# A two-helix minibinder against a GAF domain-containing protein

The starting design was a 63-residue minibinder that laid two helices against a GAF domain-containing protein from Actinomycetota.

Target sequence: MTAVYRAPMRSRRDDIDPQASLDRALSVGVVGFGDAGFGERLARRVDRFADIEDGSFVWTRDADGLFWLGRIEGPYRRDDTDEAAAVDLVHVRPCRWLSEPILESDVPAAVLATYARGGRNFQQTHDPDVGPHTERVWDARSDQIS

Starting design: MSFEERVKAALKRLKEFFIRYAEEKAKALGLSEEEKEKEREKVEKMYARHAKRLIAFMKYQAQ

Here is the predicted structure of the unmutated complex.
């Protein structure tokens, strides 16, 4: 089934507004993470992120607590613009975000649970129901956006 | 469909989302009528912020 990821897009830098990275992601159609806080593990995380298949789903939660669903649709790049650096969102892939959030009653339980525990890691969500559930949510709404 | 019409449709869907969001939150939390009014005010501010971002995004895409 199509892979599903959590993408908090919250910089580990305390001087960056958590909402700022996510606002950029939604506004320019990307998903990713920054340089901060990874140390020597950064290169491995970038390699894994670059290897994610096109069509993989990503769930994010904004500073208001709203959930957004997107779909990766292009290759990895490093975004060297000042705007990307300002919000520490420089390792990115193109991502088609739905134009409206998803009600919690429609968000997969595994996604709700992983965001309730917190954390800033981009990670795969392996729960067996998450793929089929996410696909249903996407299919119900993707025709409305195009 | 014109750009303006696409923006209006997207904003209508976003507003409908927030109406449902407020209803679900009120039900889940068992809010009193007074608490529902305060929640509606918070949700109206949330809608305004996200509507502004959505408009900016749609303008960016249209370039």
């Amino acid at each position: 089934m199509t892979a599903v990821y959590r993408a908090p897009m919250r910089s580990r830098r305390d001087d960056i507004d958590p909402q700022a990275s996510l606002d950029r992601a939604l506004s320019v159609g990307v998903v990713g993470f920054g340089d901060a806080g990874f140390g020597e593990r950064l290169a491995r995380r970038v390699d894994r992120f670059a290897d994610i298949e096109d069509g993989s789903f990503v769930w994010t939660r904004d500073a208001d607590g709203l959930f957004w669903l997107g779909r990766i649709e292009g290759p990895y790049r490093r975004d060297d613009t000042d705007e990307a650096a300002a919000v520490d969102l420089v390792h990115v892939r193109p991502c088609r975000w739905l134009s409206e959030p998803i009600l919690e009653s429609d968000v997969p339980a595994a996604v709700l649970a992983t965001y309730a525990r917190g954390g800033r890691n981009f990670q795969q969500t392996h729960d067996p129901d998450v793929g089929p559930h996410t696909e249903r949510v996407w299919d119900a709404r993707s025709d409305q956006i195009s | 469909m014109s750009f303006e019409e696409r923006v209006k449709a997207a904003l209508k869907r976003l507003k409908e989302f927030f109406i449902r969001y407020a209803e679900e939150k009120a039900k889940a939390l068992g809010l009193s009528e007074e608490e529902k009014e305060k929640e509606r005010e918070k949700v109206e501010k949330m809608y305004a912020r996200h509507a502004k971002r959505l408009i900016a995004f749609m303008k960016y895409q249209a370039q």

The binder's first helix covered the target's strand residue Leu66 and the loop from Glu100 to Leu103. Its second helix ran from the target's Asp64, past Trp68, to a helical stretch bearing Leu26, Ser27 and Val28. All structures and binding outcomes described here were computed rather than measured.

## 1. Binder positions 49 and 53

The first candidate put proline in place of Arg49, which formed a salt bridge with the target's Asp64, and glutamate in place of Arg53, which rested on the target's Leu26 and Trp68.

Predicted affinity for this pair was severely compromised, and no reliable binding arrangement emerged. Proline could have disrupted the helix as well as removing the salt bridge, while glutamate brought negative charge toward an already acidic surface.

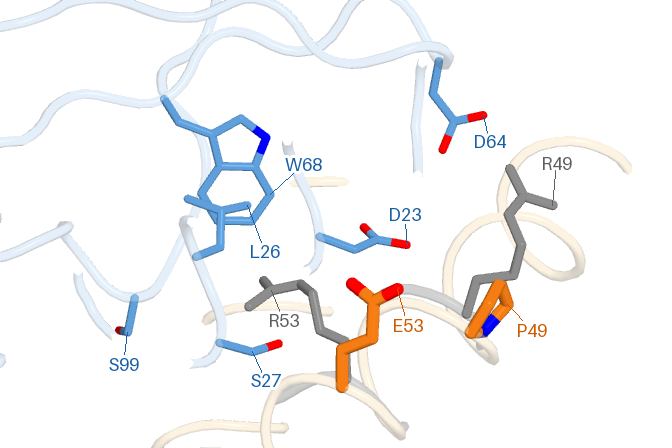
Glutamate in place of Arg53 and proline in place of Arg49, overlaid on the earlier pose near the target's Leu26, Asp64 and Trp68, with old side chains gray, new ones orange and target residues blue. Only one of the repeated predictions is pictured each time, with dashes for its possible hydrogen bonds; a bond that most other predictions lack is treated as absent in the text.

## 2. Binder positions 13 and 21

Glutamine went in place of Arg13, which only grazed the target's Ser99, Glu100 and Gln144, and isoleucine in place of Tyr21, which lay against the target's Leu66.

In the model, these mutations appeared to weaken binding greatly, leaving the binder's placement uncertain. Short, branched isoleucine may have covered Leu66 less well than a ring, though losing a positive charge near Glu100 could also have mattered.

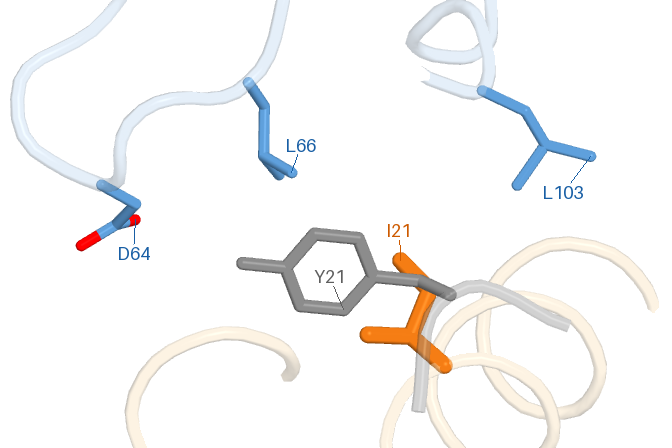
Isoleucine in place of Tyr21, with the target's Asp64, Leu66 and Leu103.

## 3. Binder positions 24 and 47

This candidate carried glutamine in place of Glu24 and phenylalanine in place of Tyr47. Glu24 touched the target's Leu103 and hydrogen-bonded to its Ser105, while Tyr47 made no lasting contact.

With these mutations, predicted affinity was roughly preserved, and the starting design remained the running best. Gln24 kept both interactions and Phe47 stayed off the target. Glutamine matches glutamate's reach, so the charge at position 24 seemed dispensable.

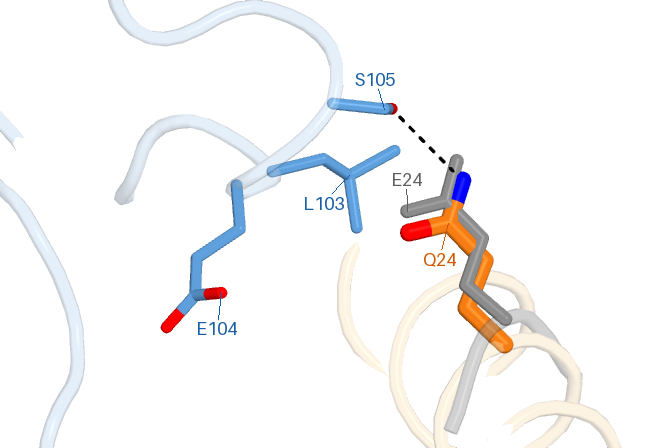
Glutamine in place of Glu24, beside the target's Leu103, Glu104 and Ser105.

## 4. Binder positions 20 and 46

Tyrosine was put in place of Arg20, which leaned on the target's Leu103, and glutamate in place of Met46, which lay across the target's Asp64 and Leu66.

After these mutations, the binder was predicted to bind far more loosely, and no dependable complex was obtained. Glutamate would plausibly repel Asp64 and make a poor neighbor for nonpolar Leu66, but the tyrosine's share could not be separated.

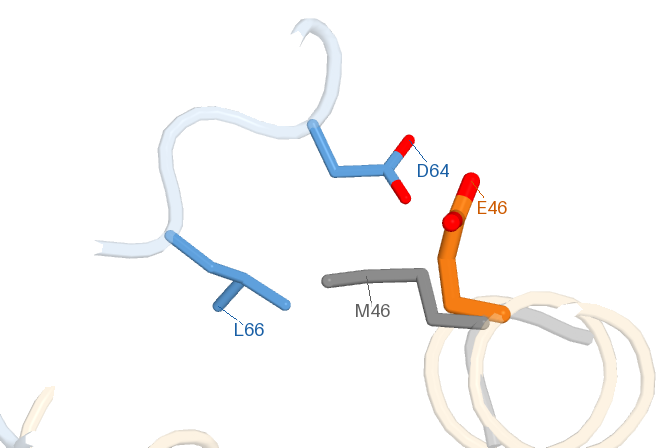
Glutamate in place of Met46, overlaid on the earlier pose by the target's Asp64 and Leu66.

## 5. Binder positions 24 and 60

Glutamine in place of Glu24, the partner of the target's Leu103 and Ser105, was now paired with phenylalanine in place of Tyr60, which touched the target's Val28.

Predicted affinity for this combination was essentially unaltered, and neither mutation was kept. Phe60 still met Val28, suggesting that the hydroxyl added little. Gln24 stayed on Leu103 but this time made no hydrogen bond to Ser105, so that bond appeared expendable.

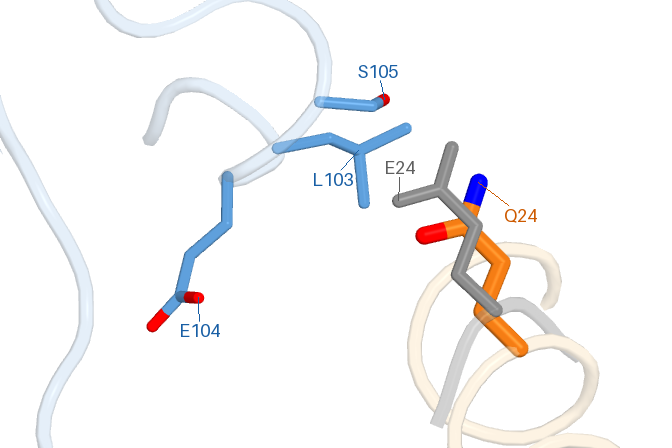
Glutamine in place of Glu24, shown with the target's Leu103, Glu104 and Ser105.

## 6. Binder positions 21 and 24

Methionine went in place of Tyr21, on the target's Leu66, and valine in place of Glu24, which reached the target's Leu103 and Ser105.

By the calculation, the pair appeared to compromise binding. Met21 touched both Leu66 and Leu103, but Val24 had no stable partner, and the binder's Phe17 and Met46 both came off Leu66. Valine was probably too short to reach the target, and trading a ring for a flexible chain may have loosened the packing around Leu66.

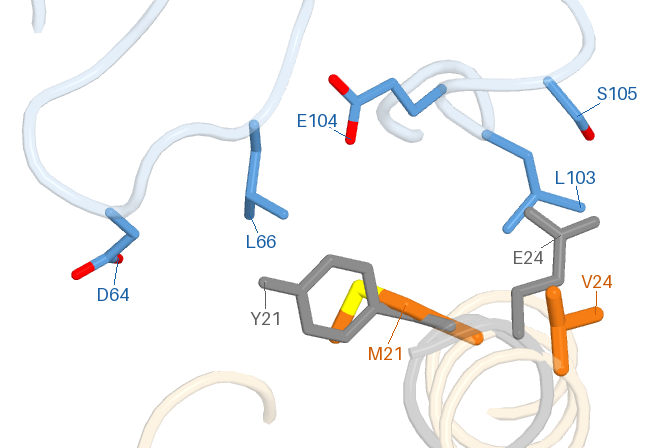
Methionine in place of Tyr21 and valine in place of Glu24, near the target's Leu66, Leu103 and Ser105.

## 7. Binder positions 57 and 60

This candidate had threonine in place of Phe57, which rested on the target's Ser27, and phenylalanine in place of Tyr60, which rested on its Val28.

With these mutations, predicted affinity climbed, and both were carried forward in a new running best. Thr57 kept the contact with Ser27 and added a hydrogen bond to it, while Phe60 merely brushed that serine. Since Phe60 had belonged to a neutral pair in candidate 5, the polar partner for Ser27 was the likelier source of the gain, although threonine was never tested alone.

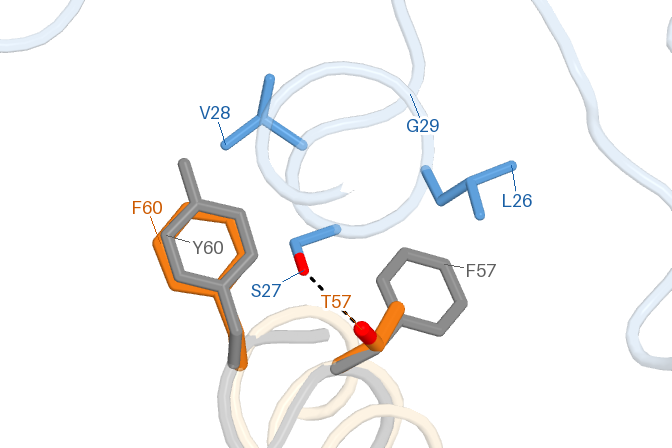
Threonine in place of Phe57 and phenylalanine in place of Tyr60, beside the target's Leu26, Ser27 and Val28.

## 8. Binder positions 24 and 53

Aspartate was put in place of Glu24, which contacted the target's Leu103 and Ser105, and phenylalanine in place of Arg53, which now lay against the target's Asp23, Leu26 and Trp68.

After these mutations, the binder was expected to bind much more weakly than the running best, and the model could not place it with confidence. Aspartate may have fallen short of Leu103, and phenylalanine offered Asp23 neither a charge nor a hydrogen bond.

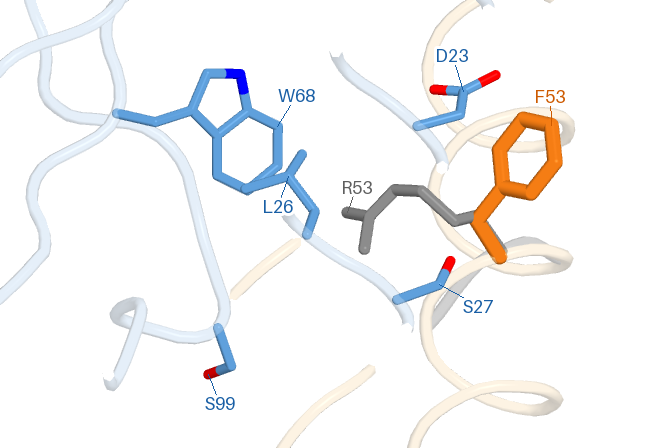
Phenylalanine in place of Arg53, overlaid on the earlier pose near the target's Asp23, Leu26 and Trp68.

## 9. Binder positions 17 and 18

Tryptophan went in place of both Phe17 and Phe18. Each touched the target's Leu66, and Phe17 also spanned its Pro101, Ile102 and Leu103.

Predicted affinity for the double tryptophan was badly compromised, with no trustworthy pose. Two enlarged rings side by side may have overfilled the nonpolar center of the interface.

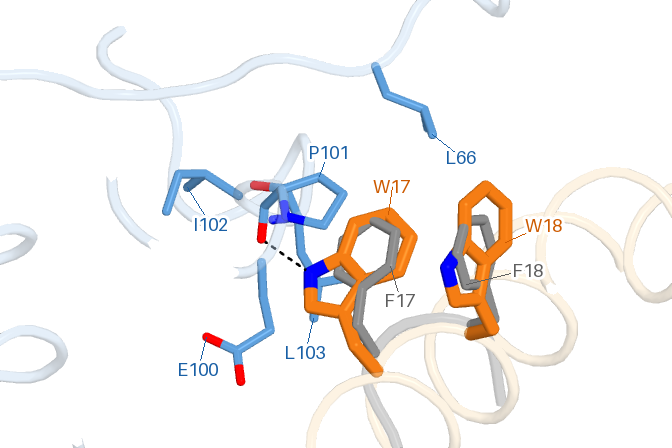
Tryptophans in place of Phe17 and Phe18, with the target's Leu66 and Glu100 to Leu103.

## 10. Binder positions 17 and 53

Tryptophan in place of Phe17, which covered the target's Leu66 and Pro101 to Leu103, was combined with methionine in place of Arg53, the neighbor of the target's Asp23, Leu26 and Trp68.

In the model, these mutations appeared to weaken binding. Trp17 kept the old contacts, added Glu100 and hydrogen-bonded to the backbone of Pro101, whereas Met53 touched only Asp23. The binder's Tyr21 gained Leu103, but its Leu14 left Glu100 and its Glu24 left Leu103. The larger ring may have displaced its neighbors, or the lost charge and packing at position 53 may have outweighed its new contacts.

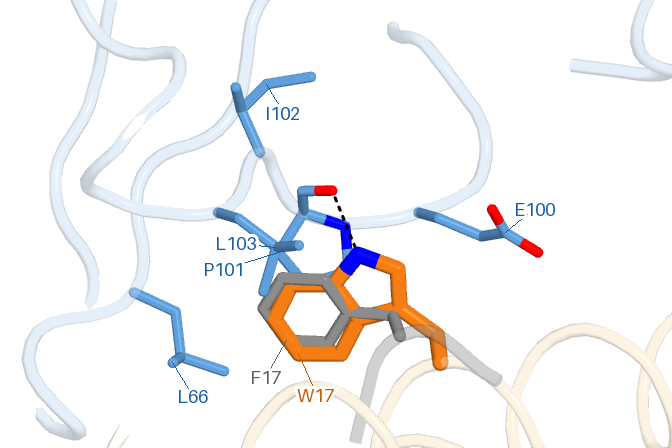
Tryptophan in place of Phe17, among the target's Leu66, Glu100, Pro101, Ile102 and Leu103.

## 11. Binder positions 18 and 57

This candidate placed valine in place of Phe18, on the target's Leu66, and glutamine in place of Thr57, which touched and hydrogen-bonded to the target's Ser27.

With this pair, predicted affinity fell steeply. Val18 no longer held any target contact, and Gln57 lay against Leu26 and Ser27 without the hydrogen bond. The binder's His50 gained a hydrogen bond to Asp62, while its Leu14 lost Glu100. Uncovering Leu66 was a plausible cause, though the glutamine could not be excluded.

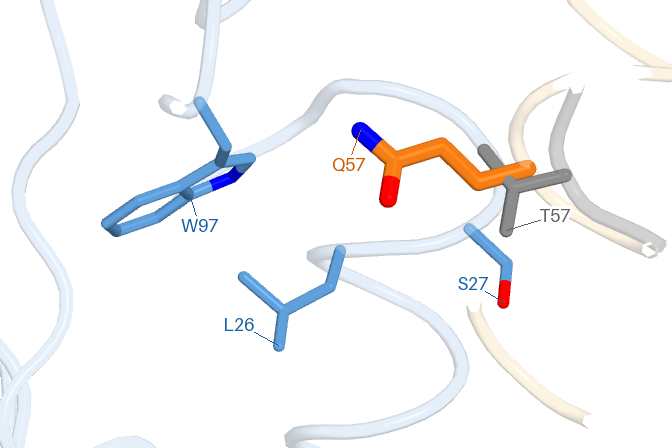
Glutamine in place of Thr57, near the target's Leu26, Ser27 and Trp97.

## 12. Binder positions 21 and 57

Tryptophan went in place of Tyr21, which lay on the target's Leu66, and arginine in place of Thr57, the hydrogen-bond partner of the target's Ser27.

After these mutations, the binder was predicted to bind more tightly, and it became the running best. Trp21 bridged Leu66 and Leu103, and Arg57 lay along Leu26 and Ser27. The binder's Lys25 formed a salt bridge with Glu104, and its His50 hydrogen-bonded to Asp62 and packed against Asp64. Meanwhile its Leu14 left Glu100, and its Arg53 left Leu26 and Trp68.

A broad ring across two leucines and extra positive charge facing an acidic target could both have helped. Met21 and Gln57 had reached the same residues in poorer candidates, so those contacts alone did not explain the gain.

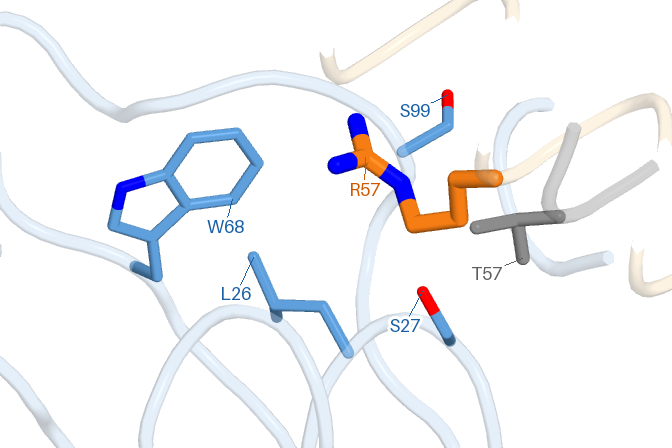
Arginine in place of Thr57, with the target's Leu26, Ser27, Trp68 and Ser99.

## 13. Binder positions 13 and 53

Tyrosine was put in place of both Arg13 and Arg53. In the running best, Arg13 packed against the target's Glu100 and formed a salt bridge with it; Arg53 touched the target's Gln19 and Asp23 and formed a salt bridge with its Asp64.

Predicted affinity for the two tyrosines was compromised. Tyr13 still touched Glu100, but Tyr53 only skimmed Gln19 and Asp23. The binder's Met46 also lost Leu66, and its His50 lost the bond to Asp62 and the packing on Asp64. Removing two salt bridges at once probably contributed.

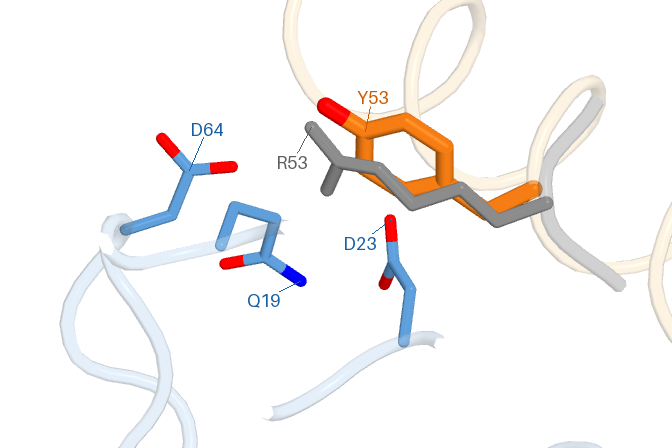
Tyrosine in place of Arg53, near the target's Gln19, Asp23 and Asp64.

## 14. Binder positions 14 and 24

Glutamine went in place of Leu14, which scarcely reached the target's Pro101, and lysine in place of Glu24, which met the target's Leu103 and Ser105.

By the calculation, these mutations appeared to damage binding severely, and no convincing complex formed. The old contacts did little to explain so large a loss. Leu14 may have supported the binder's own core, or the charge reversal beside its Arg20 and Lys25 may have been unfavorable.

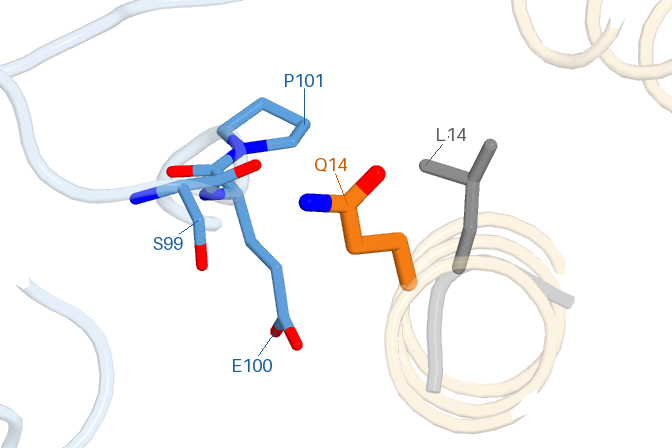
Glutamine in place of Leu14, overlaid on the earlier pose by the target's Ser99, Glu100 and Pro101.

## 15. Binder positions 53 and 60

Tyrosine in place of Arg53, which engaged the target's Gln19, Asp23 and Asp64, was paired with leucine in place of Phe60, which lay on its Ser27 and Val28.

With these mutations, predicted affinity stayed about level, and the running best was retained. The binder shifted: Tyr53 hydrogen-bonded to Asp23 and packed against Asp23, Leu26 and Ser27, while Leu60 kept Val28. The binder's Arg13 gained a hydrogen bond to Ser99 and contact with Gln144, and its Leu14 regained Glu100. Its Glu24, Lys25 and His50 lost their polar links to Ser105, Glu104 and Asp62, respectively. Gains and losses seemingly balanced, suggesting that Arg53 was replaceable when the new residue found other partners.

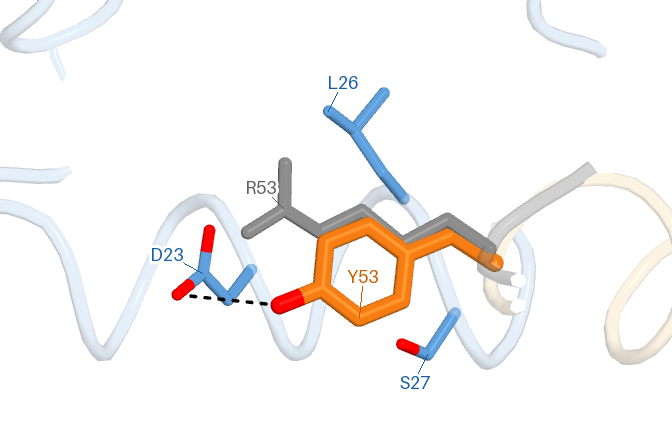
Tyrosine in place of Arg53, with the old binder overlaid on the new pose near the target's Asp23, Leu26 and Ser27.

## 16. Binder positions 50 and 57

Alanine went in place of His50, which hydrogen-bonded to the target's Asp62 and touched its Asp64 and Leu66, and glutamate in place of Arg57, which lay along its Leu26 and Ser27.

After these mutations, the binder was predicted to bind far more loosely. Ala50 made no sustained contact, and Glu57 only grazed Leu26, Ser27, Trp97 and Ser99. The binder's Arg53 moved onto Leu26, giving up Gln19, Asp23 and its salt bridge with Asp64. Removing the histidine and reversing a charge probably both loosened the second helix's hold.

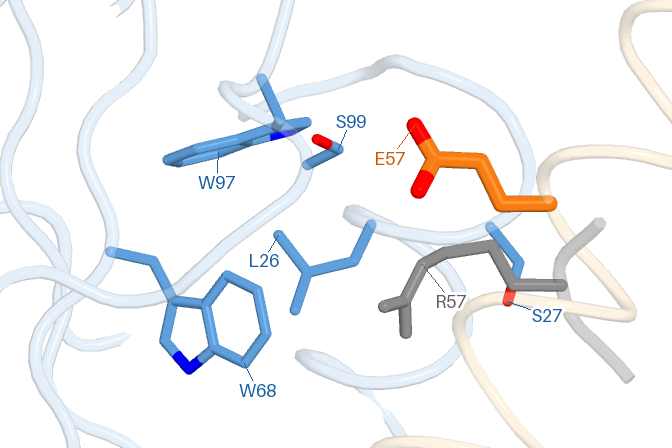
Glutamate in place of Arg57, near the target's Leu26, Ser27, Trp97 and Ser99.

## The best design and what the target wants

Candidate 12 was the overall best, with a confidently modelled interface and predicted binding far better than that of the starting design. It carried tryptophan in place of Tyr21, arginine in place of Phe57 and phenylalanine in place of Tyr60.

Final design: MSFEERVKAALKRLKEFFIRWAEEKAKALGLSEEEKEKEREKVEKMYARHAKRLIARMKFQAQ

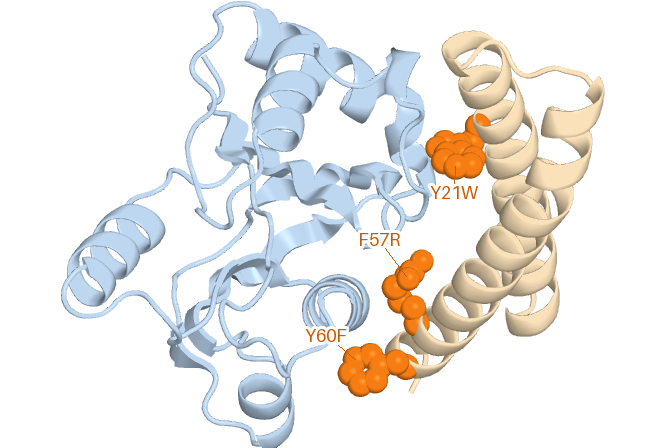
The whole final complex, with the target pale blue, the binder pale orange and the side chains that differ from the start as orange spheres.

Because mutations came in pairs, preferences at single positions remained inferences. The predictions favored a nonpolar center over the target's Leu66 and Pro101 to Leu103, built from the binder's Phe17, Phe18, Trp21 and Met46, with Arg20 alongside. At position 24 they favored the reach of glutamate or glutamine toward Leu103.

Around that center, they favored positive or hydrogen-bonding binder residues facing the target's acids: Arg13 at Glu100, Lys25 at Glu104, His50 at Asp62, and Arg49 and Arg53 at Asp64. Threonine or arginine suited position 57 near the target's Ser27, and an aromatic residue or leucine served at position 60 by its Val28. The binder's Gln61 added hydrogen bonds to the backbone of Leu26 and Ser27.

The predictions disfavored candidates with glutamate at binder positions 46, 53 or 57, proline within the second helix, or shortened side chains at 18, 21, 24 or 50. Those with tryptophan at 17, or with glutamine at 14 alongside lysine at 24, also fared poorly.